Target, Protein CopB from Bacillota (possibly a single domain): MAYNAKSQRDYNNKCNVVRLKYTEKETKEYNRLIRYIENTDQTKTAYIKALIKSDLDNKGITYNE

Starting antibody Fv: VH: QVQLVQSGAEVKKPGASVKVSCETSGYTLDDYSISWVRQAPGHGLEWMGWINHFFGATNYAQKLQGRVTMTTDTSTSTAYMELRSLRSDDTAVYYCARNTDYGPFLGYWGQGTLVTVSS VL: DIQMTQSPSSVSASVGDRVTITCRASQGNSKYFAWFQHKPGKAPKLLIYAASNLQSGVPSRFSGSGSGTDFTLTISSLQPEDFATYYCQQKYGGRRTFGQGTRLEIK

This is the structural model for those sequences.
Amino acid sequence: MAYNAKSQRDYNNKCNVVRLKYTEKETKEYNRLIRYIENTDQTKTAYIKALIKSDLDNKGITYNE
Amino acid sequence: QVQLVQSGAEVKKPGASVKVSCETSGYTLDDYSISWVRQAPGHGLEWMGWINHFFGATNYAQKLQGRVTMTTDTSTSTAYMELRSLRSDDTAVYYCARNTDYGPFLGYWGQGTLVTVSS
Amino acid sequence: DIQMTQSPSSVSASVGDRVTITCRASQGNSKYFAWFQHKPGKAPKLLIYAASNLQSGVPSRFSGSGSGTDFTLTISSLQPEDFATYYCQQKYGGRRTFGQGTRLEIK
Repeated sequence: MAYNAKSQRDYNNKCNVVRLKYTEKETKEYNRLIRYIENTDQTKTAYIKALIKSDLDNKGITYNE
Repeated sequence: QVQLVQSGAEVKKPGASVKVSCETSGYTLDDYSISWVRQAPGHGLEWMGWINHFFGATNYAQKLQGRVTMTTDTSTSTAYMELRSLRSDDTAVYYCARNTDYGPFLGYWGQGTLVTVSS
Repeated sequence: DIQMTQSPSSVSASVGDRVTITCRASQGNSKYFAWFQHKPGKAPKLLIYAASNLQSGVPSRFSGSGSGTDFTLTISSLQPEDFATYYCQQKYGGRRTFGQGTRLEIK
């Protein structure tokens, strides 16, 4: 199946992105995150999203908009 | 010392369910996922799925979707695999396995549980 | 799911021989590629992780290599205790797939 660059670009433009950066001096914290994620068969994206959702749910932040 | 100790052998009839336990020790269950792997007589190893404690997330092999449920009980440090609607080709030795400390590689294994499904 | 195909399906060899087993994956990721040894009546044993790293406690006669979609397990000098079935395994797309196995018989 041929790659469709326009279709892929349209999908990416609709995505909301959160960027996290670990600096060089934060490498130990980054490494323990990666170790845990790999040990539990998770991805960075899935883990971080689940943590944020859990925290917001615990605070009672609803989907009402 | 990490140990995974499984429940004993079971004999079941087609259509029944089986729930195999995997009691863990020597580490915190919450810190690693548990995979389940089986081997039918005359066949190779087959990965069934994994579970982790974080939100009870699971990932099941496609052919077993709808028939398998994996759970954990952190108060007893035990993982469970339940297989429903058993068929004769579900006869196998079932293993639980834990990832290593340095990546998602199945480095620690239970002793295996023979489940026999026969009329 | 990916496909994992091992070659050969079985091999007979003598003590001291060099044995090579290959695994071809439809999609490859050497970072999550492993080799296992499985003997009758025992749990599988991790031999090689991340394609080429020797698991602790595994004899140095075992080695792994490969990248992309083609992977190799080598036993440099076969010993009587190496009679077993060998499996490649890869985690890909959040799931794990084992090859069909290679049965190693000692002459």

The site runs from a helix bearing Arg35, Tyr36, Glu38, Asn39 and Thr40, through loop residues Asp41 and Gln42, to a helical face made of Tyr47, Ala50, Leu51 and Ser54. Antibody residues are marked HC (heavy chain) or LC (light chain) and numbered sequentially along each chain; unmarked residues belong to the target. All structures and effects come from computation, with none measured by experiment. Each candidate is built on the best design so far, called the reference, and compared with it.

The first candidate carries HC Phe55Thr in CDR-H2, where the phenyl ring rests against Ala50 and Ser54. The result is a predicted loss, and no reliable bound arrangement emerges. A small hydroxyl-bearing side chain may be a poor partner for the nonpolar surface around Ala50.

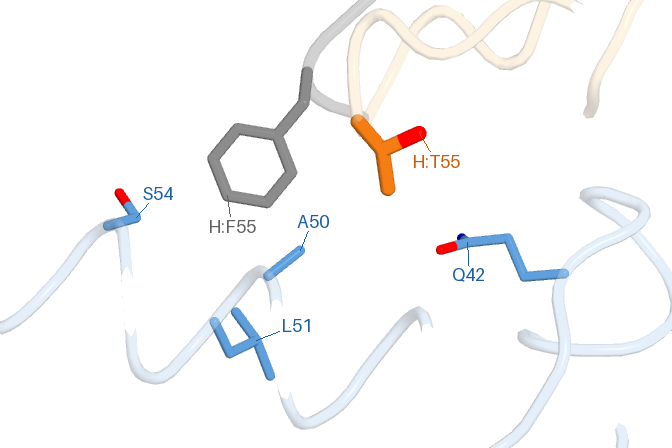
HC Phe55Thr is overlaid on the reference pose near Gln42, Ala50, Leu51 and Ser54, with the old side chain gray, the new one orange and target residues blue. These views use one predicted model apiece and draw its polar contacts as dashes; some don't hold up in repeat predictions, and the text doesn't count them.

HC Thr100Met changes a CDR-H3 residue that only grazes Asn39. The candidate comes out behind in the prediction and cannot be placed with confidence. So faint a contact explains little, though threonine may help to shape the loop.

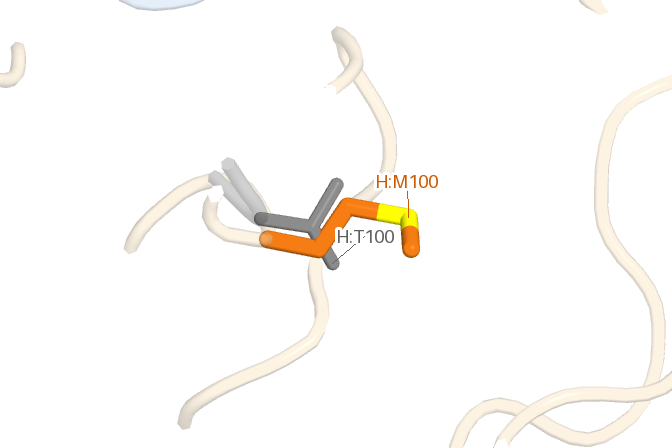
HC Thr100Met is overlaid on the reference pose, with no target residue near enough to draw.

In CDR-H2, HC Asn52Lys replaces an amide that lies against Thr40 and hydrogen-bonds to its backbone. The modelled interface deteriorates, leaving the pose uncertain. Lysine is probably too long to reproduce this close-range bond.

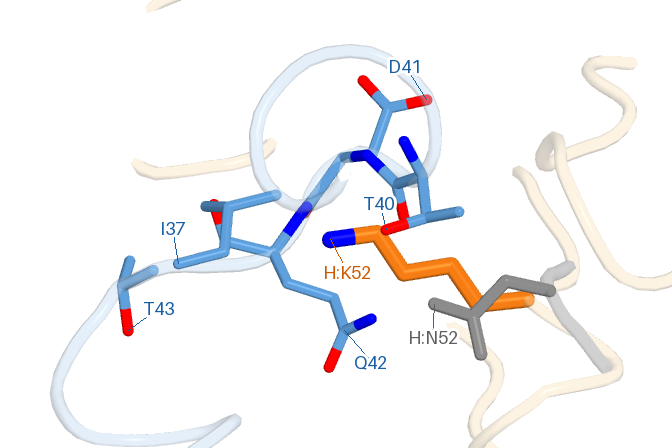
HC Asn52Lys is overlaid on the reference pose beside Ile37 and Thr40 through Thr43.

HC Asp101Glu lengthens a CDR-H3 acid that sits at the fringe of Arg35 and Asn39. The prediction is essentially unchanged, and the reference stays. Glutamate touches both just as lightly, and its extra reach yields no salt bridge to Arg35.

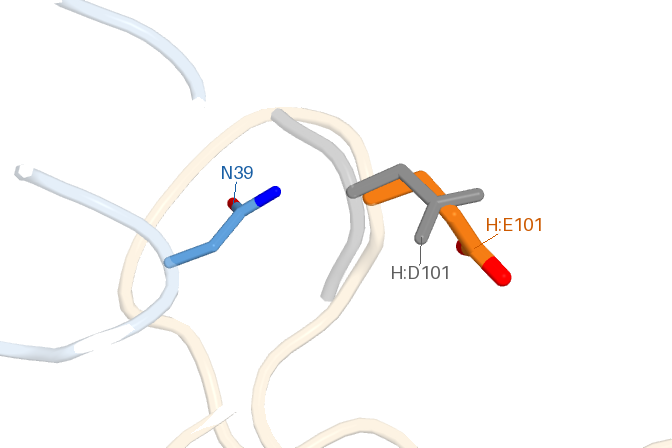
HC Asp101Glu is shown with Asn39.

The next candidate combines HC Tyr32Ile, HC Ser33Tyr and HC Thr100Ser. HC Tyr32 leans on Asn39, which HC Thr100 just brushes. HC Ser33 makes a backbone-to-backbone hydrogen bond with Asn39, fits against Thr40 and Asp41, and hydrogen-bonds to the latter. Together the substitutions give a predicted loss, without a dependable pose. Crowding by tyrosine in the serine's snug position is plausible, but the three effects cannot be separated.

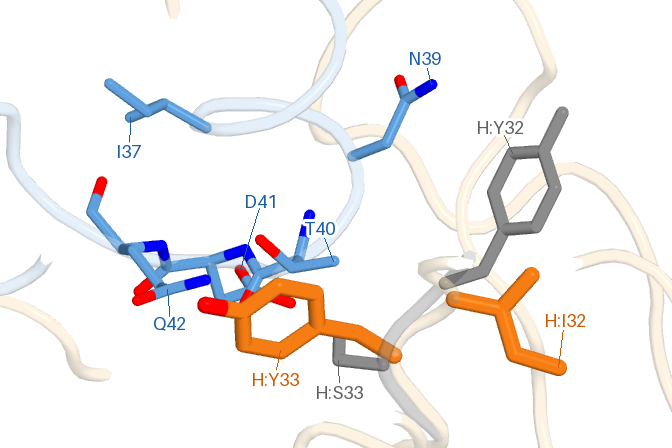
HC Ser33Tyr and HC Tyr32Ile are overlaid on the reference pose near Ile37 and Asn39 through Gln42.

LC Lys31Tyr alters the CDR-L1 residue that forms a salt bridge with Glu38. This candidate falls behind in the prediction, and its position on the target is unresolved. A neutral ring cannot replace the charge pairing, which is the likely cost.

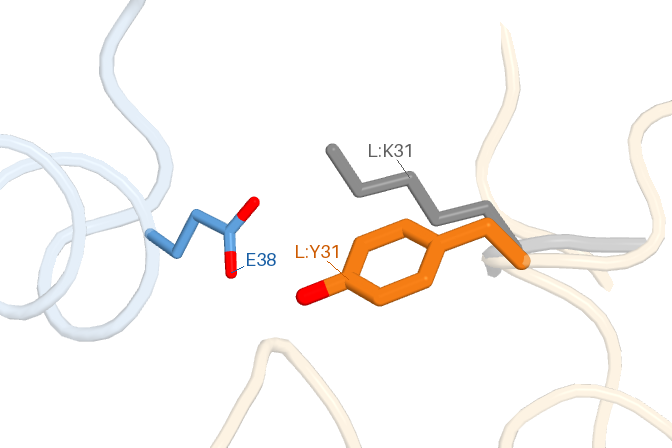
LC Lys31Tyr is overlaid on the reference pose next to Glu38.

HC Asp31Arg reverses a charge in CDR-H1, where aspartate skims Tyr36, Asn39 and Thr40. The predicted gain is large, and the candidate becomes the reference. Arginine itself has only marginal contact with Asn39 and Thr40. New hydrogen bonds appear elsewhere, from HC Ser33 to the Asn39 backbone and from HC Asn99 to the Glu38 backbone. The benefit seems indirect, perhaps because a more positive antibody surface settles better against a site containing Glu38 and Asp41.

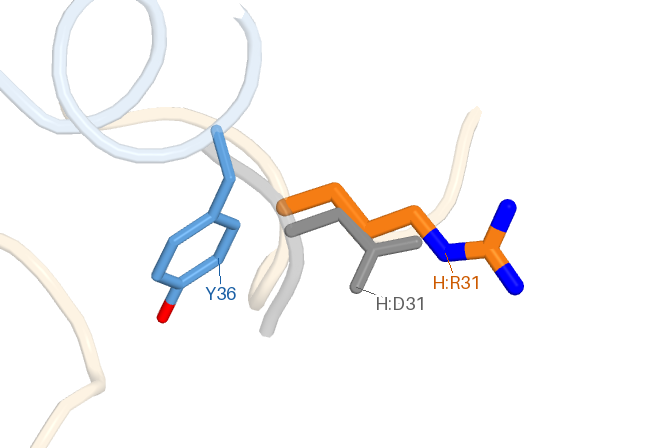
HC Asp31Arg is shown with Tyr36.

HC Asp101Tyr swaps the acid bordering Arg35 and Asn39 for an aromatic ring. The modelled interface holds level, so the substitution is not kept. Tyrosine does pack against Arg35, but this contact may merely offset the lost attraction between opposite charges.

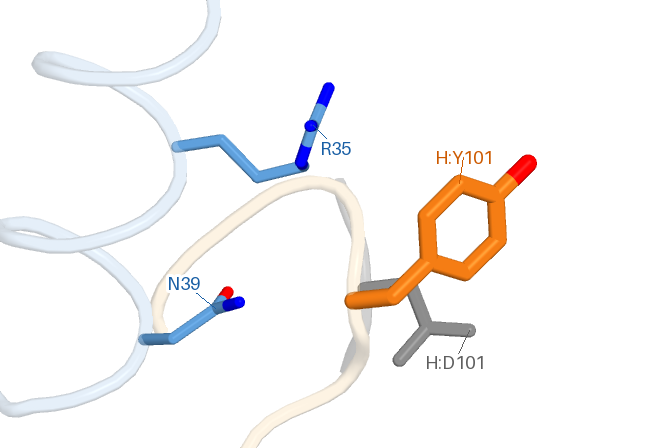
HC Asp101Tyr is shown with Arg35 and Asn39.

HC Tyr32Phe, HC Phe55Asp and HC Pro104Ser enter together. The original residues pack against Asn39, the Ala50 and Ser54 pair, and Glu38, respectively. The modelled interface deteriorates sharply. HC Phe32 still meets Asn39, and HC Ser104 keeps Glu38 while adding a hydrogen bond to Asp41, but HC Asp55 has no lasting target contact. That fits a dislike of polar groups at HC position 55, although losing proline's rigidity in CDR-H3 could also contribute.

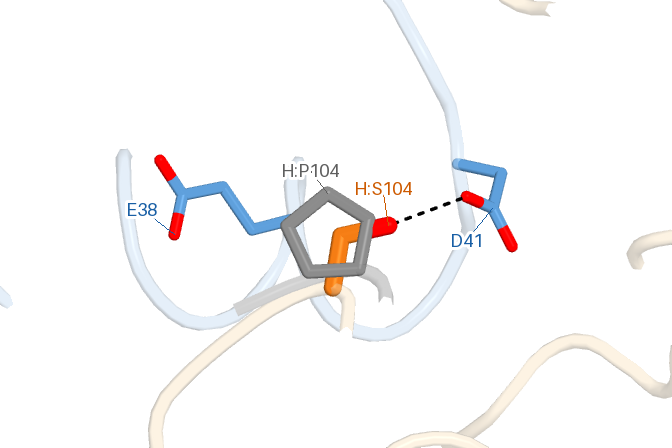
HC Pro104Ser is shown with Glu38 and Asp41.

HC Gly103Trp puts the largest side chain at a CDR-H3 position that scarcely reaches Glu38. A large predicted loss follows, with no trustworthy pose. The loop may lack room for an indole, or may need a backbone conformation that glycine adopts more easily.

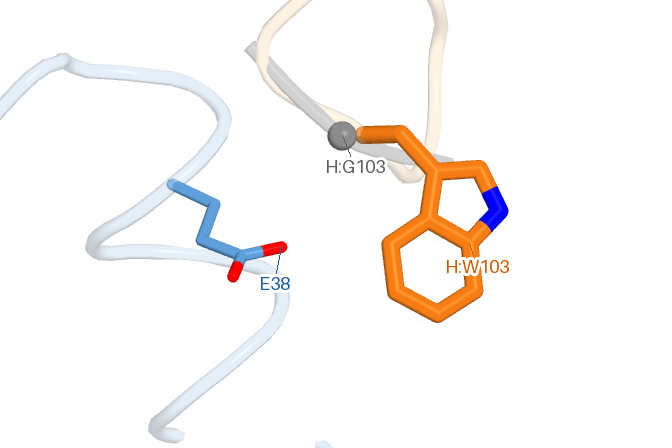
HC Gly103Trp is overlaid on the reference pose beside Glu38.

Another candidate joins HC Asp30Thr, HC Ser35Asn and HC Asp101Tyr. HC Asp30 lightly touches Tyr36 and Thr40, HC Ser35 has no consistent target contact, and HC Asp101 borders Arg35 and Asn39. It comes out ahead in the prediction, and all three substitutions pass into the reference. HC Asn35 now hydrogen-bonds to Asp41, while HC Thr30 and HC Tyr101 remain peripheral. The longer amide reaching Asp41 is an attractive explanation, especially as HC Asp101Tyr alone made little difference. However, two negative charges also disappear, and the credit cannot be assigned.

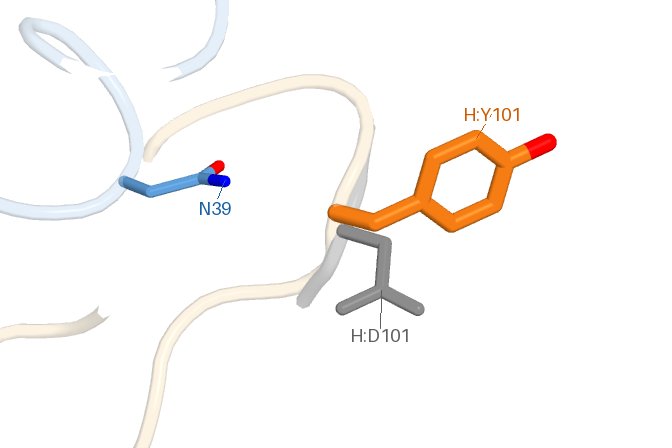
HC Asp101Tyr is shown with Asn39.

HC Tyr102Ser trims a CDR-H3 ring that is in glancing contact with Glu38 and Asn39. The prediction shows neither a clear gain nor a clear loss, and the reference keeps its tyrosine. Serine just reaches Glu38, and the ring apparently contributes little.

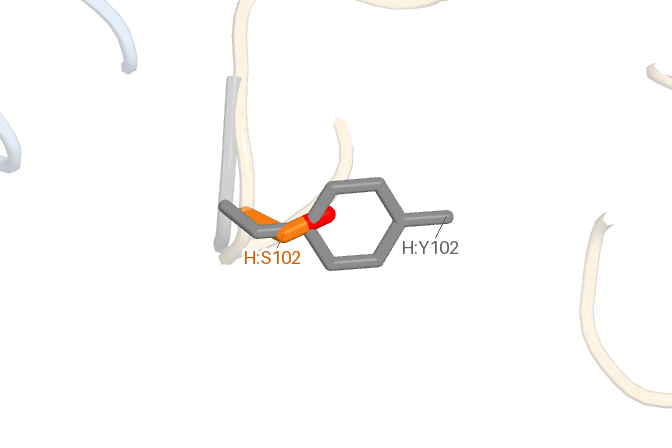
HC Tyr102Ser is shown alone, as no target residue lies close enough to draw.

HC Phe55Pro returns to the CDR-H2 ring resting on Ala50 and Ser54. The modelled interface improves, making this the new reference. Proline packs against Ala50, while neighbouring HC Phe54 takes over Ser54 and trades its packing on Gln42 for a backbone hydrogen bond to that residue. Unlike threonine or aspartate, proline is wholly nonpolar in its side chain, and its rigid backbone may position HC Phe54 more favorably.

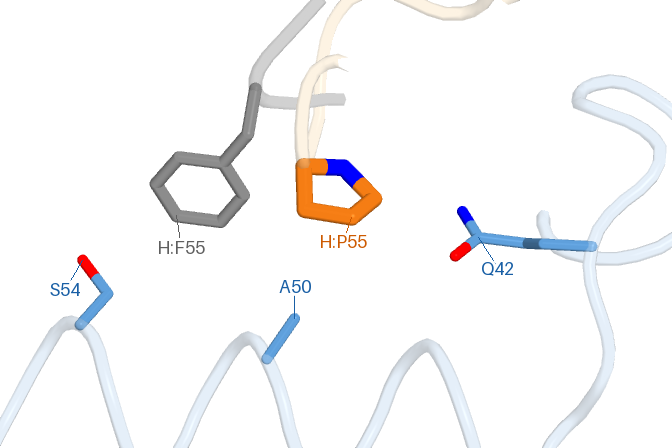
HC Phe55Pro is shown with Gln42, Ala50 and Ser54.

HC Arg31Asn, HC Phe54Val and HC Tyr101Ile are applied as a set. HC Arg31 grazes Tyr36, Asn39 and Thr40, and HC Tyr101 lies against Arg35 in the current reference. HC Phe54 covers Tyr47, Ala50, Leu51 and Ser54 and has its backbone bond to Gln42. The candidate comes out far behind in the prediction. HC Val54 only brushes Tyr36 and Gln42, and HC Asn31 and HC Ile101 make faint contacts. HC Pro55 also loses Ala50, and LC Lys91 loses its packing and backbone hydrogen bond with Asp41. Valine is probably too small to span the helical face, though the other substitutions may share responsibility.

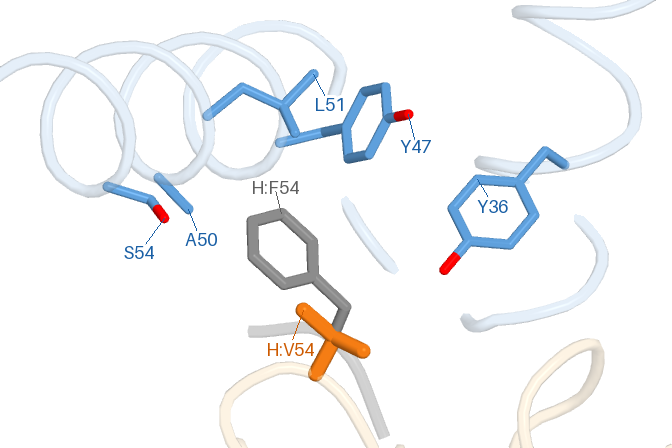
HC Phe54Val is shown with Tyr36, Tyr47, Ala50, Leu51 and Ser54.

HC Arg31Ile, HC Trp50Tyr and HC Pro104Arg change the arginine skirting Tyr36, Asn39 and Thr40, the indole against Asp41, and the proline against Glu38. The outcome is a predicted loss, and the reference stands. Yet HC Ile31 packs on Tyr36, HC Tyr50 stays against Asp41 and hydrogen-bonds to its backbone, and HC Arg104 adds a salt bridge to its Glu38 packing. HC Tyr101 and HC Gly103 gain backbone hydrogen bonds to Asn39, while LC Lys91 loses its bond to the Asp41 backbone. These contacts do not explain the result, a reminder that more interactions need not make a better design.

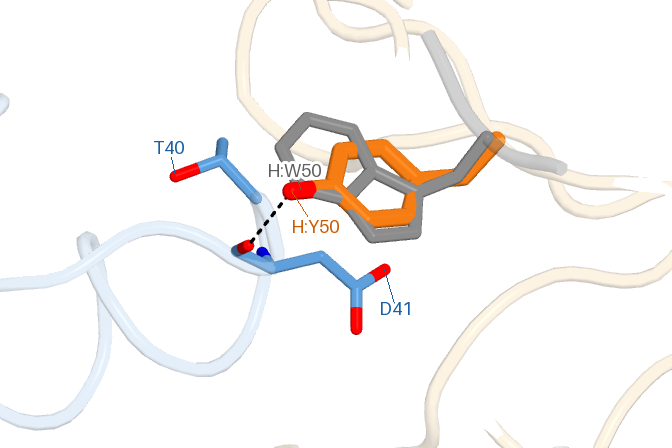
HC Trp50Tyr is shown with Thr40 and Asp41.

The best design overall carries HC Asp30Thr, HC Asp31Arg, HC Ser35Asn, HC Phe55Pro and HC Asp101Tyr. It is far ahead of the start in the prediction, with moderate confidence in the modelled interface.

Its sequence: VH: QVQLVQSGAEVKKPGASVKVSCETSGYTLTRYSINWVRQAPGHGLEWMGWINHFPGATNYAQKLQGRVTMTTDTSTSTAYMELRSLRSDDTAVYYCARNTYYGPFLGYWGQGTLVTVSS VL: DIQMTQSPSSVSASVGDRVTITCRASQGNSKYFAWFQHKPGKAPKLLIYAASNLQSGVPSRFSGSGSGTDFTLTISSLQPEDFATYYCQQKYGGRRTFGQGTRLEIK

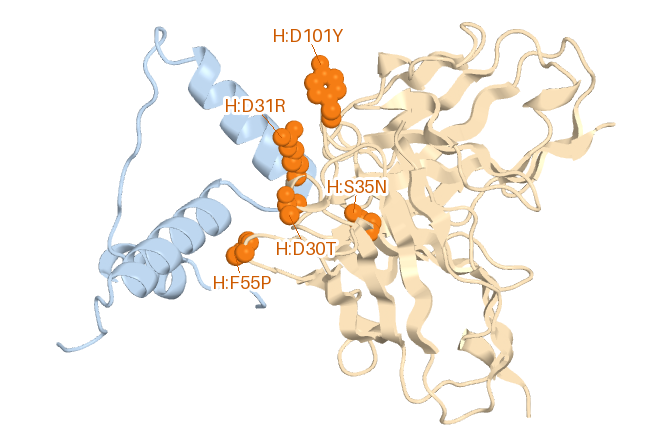
The whole complex shows the target in pale blue, the antibody in pale orange and the substituted side chains as orange spheres.

The predictions favor a binder that surrounds Asp41 with hydrogen-bond donors (HC Ser33, HC Asn35 and HC Asn99) and positive charges (LC Lys91 and LC Arg96), with HC Trp50 packed alongside. Glu38 is served by the charge of LC Lys31, the hydrogen bond of LC Tyr32 and the packing of HC Pro104. The backbone from Glu38 to Thr40 suits short polar residues at HC positions 33, 52 and 99, with an aromatic HC residue 32 against Asn39. The face from Tyr47 to Ser54 appears to want a large hydrophobic ring at HC position 54, with proline beside it. At the rim, arginine is preferred to aspartate at HC position 31, while HC positions 101 and 102 tolerate some variety. The predictions disfavor polar side chains at HC position 55, longer or bulkier replacements at HC positions 52, 100 and 103, and giving up the LC Lys31 salt bridge.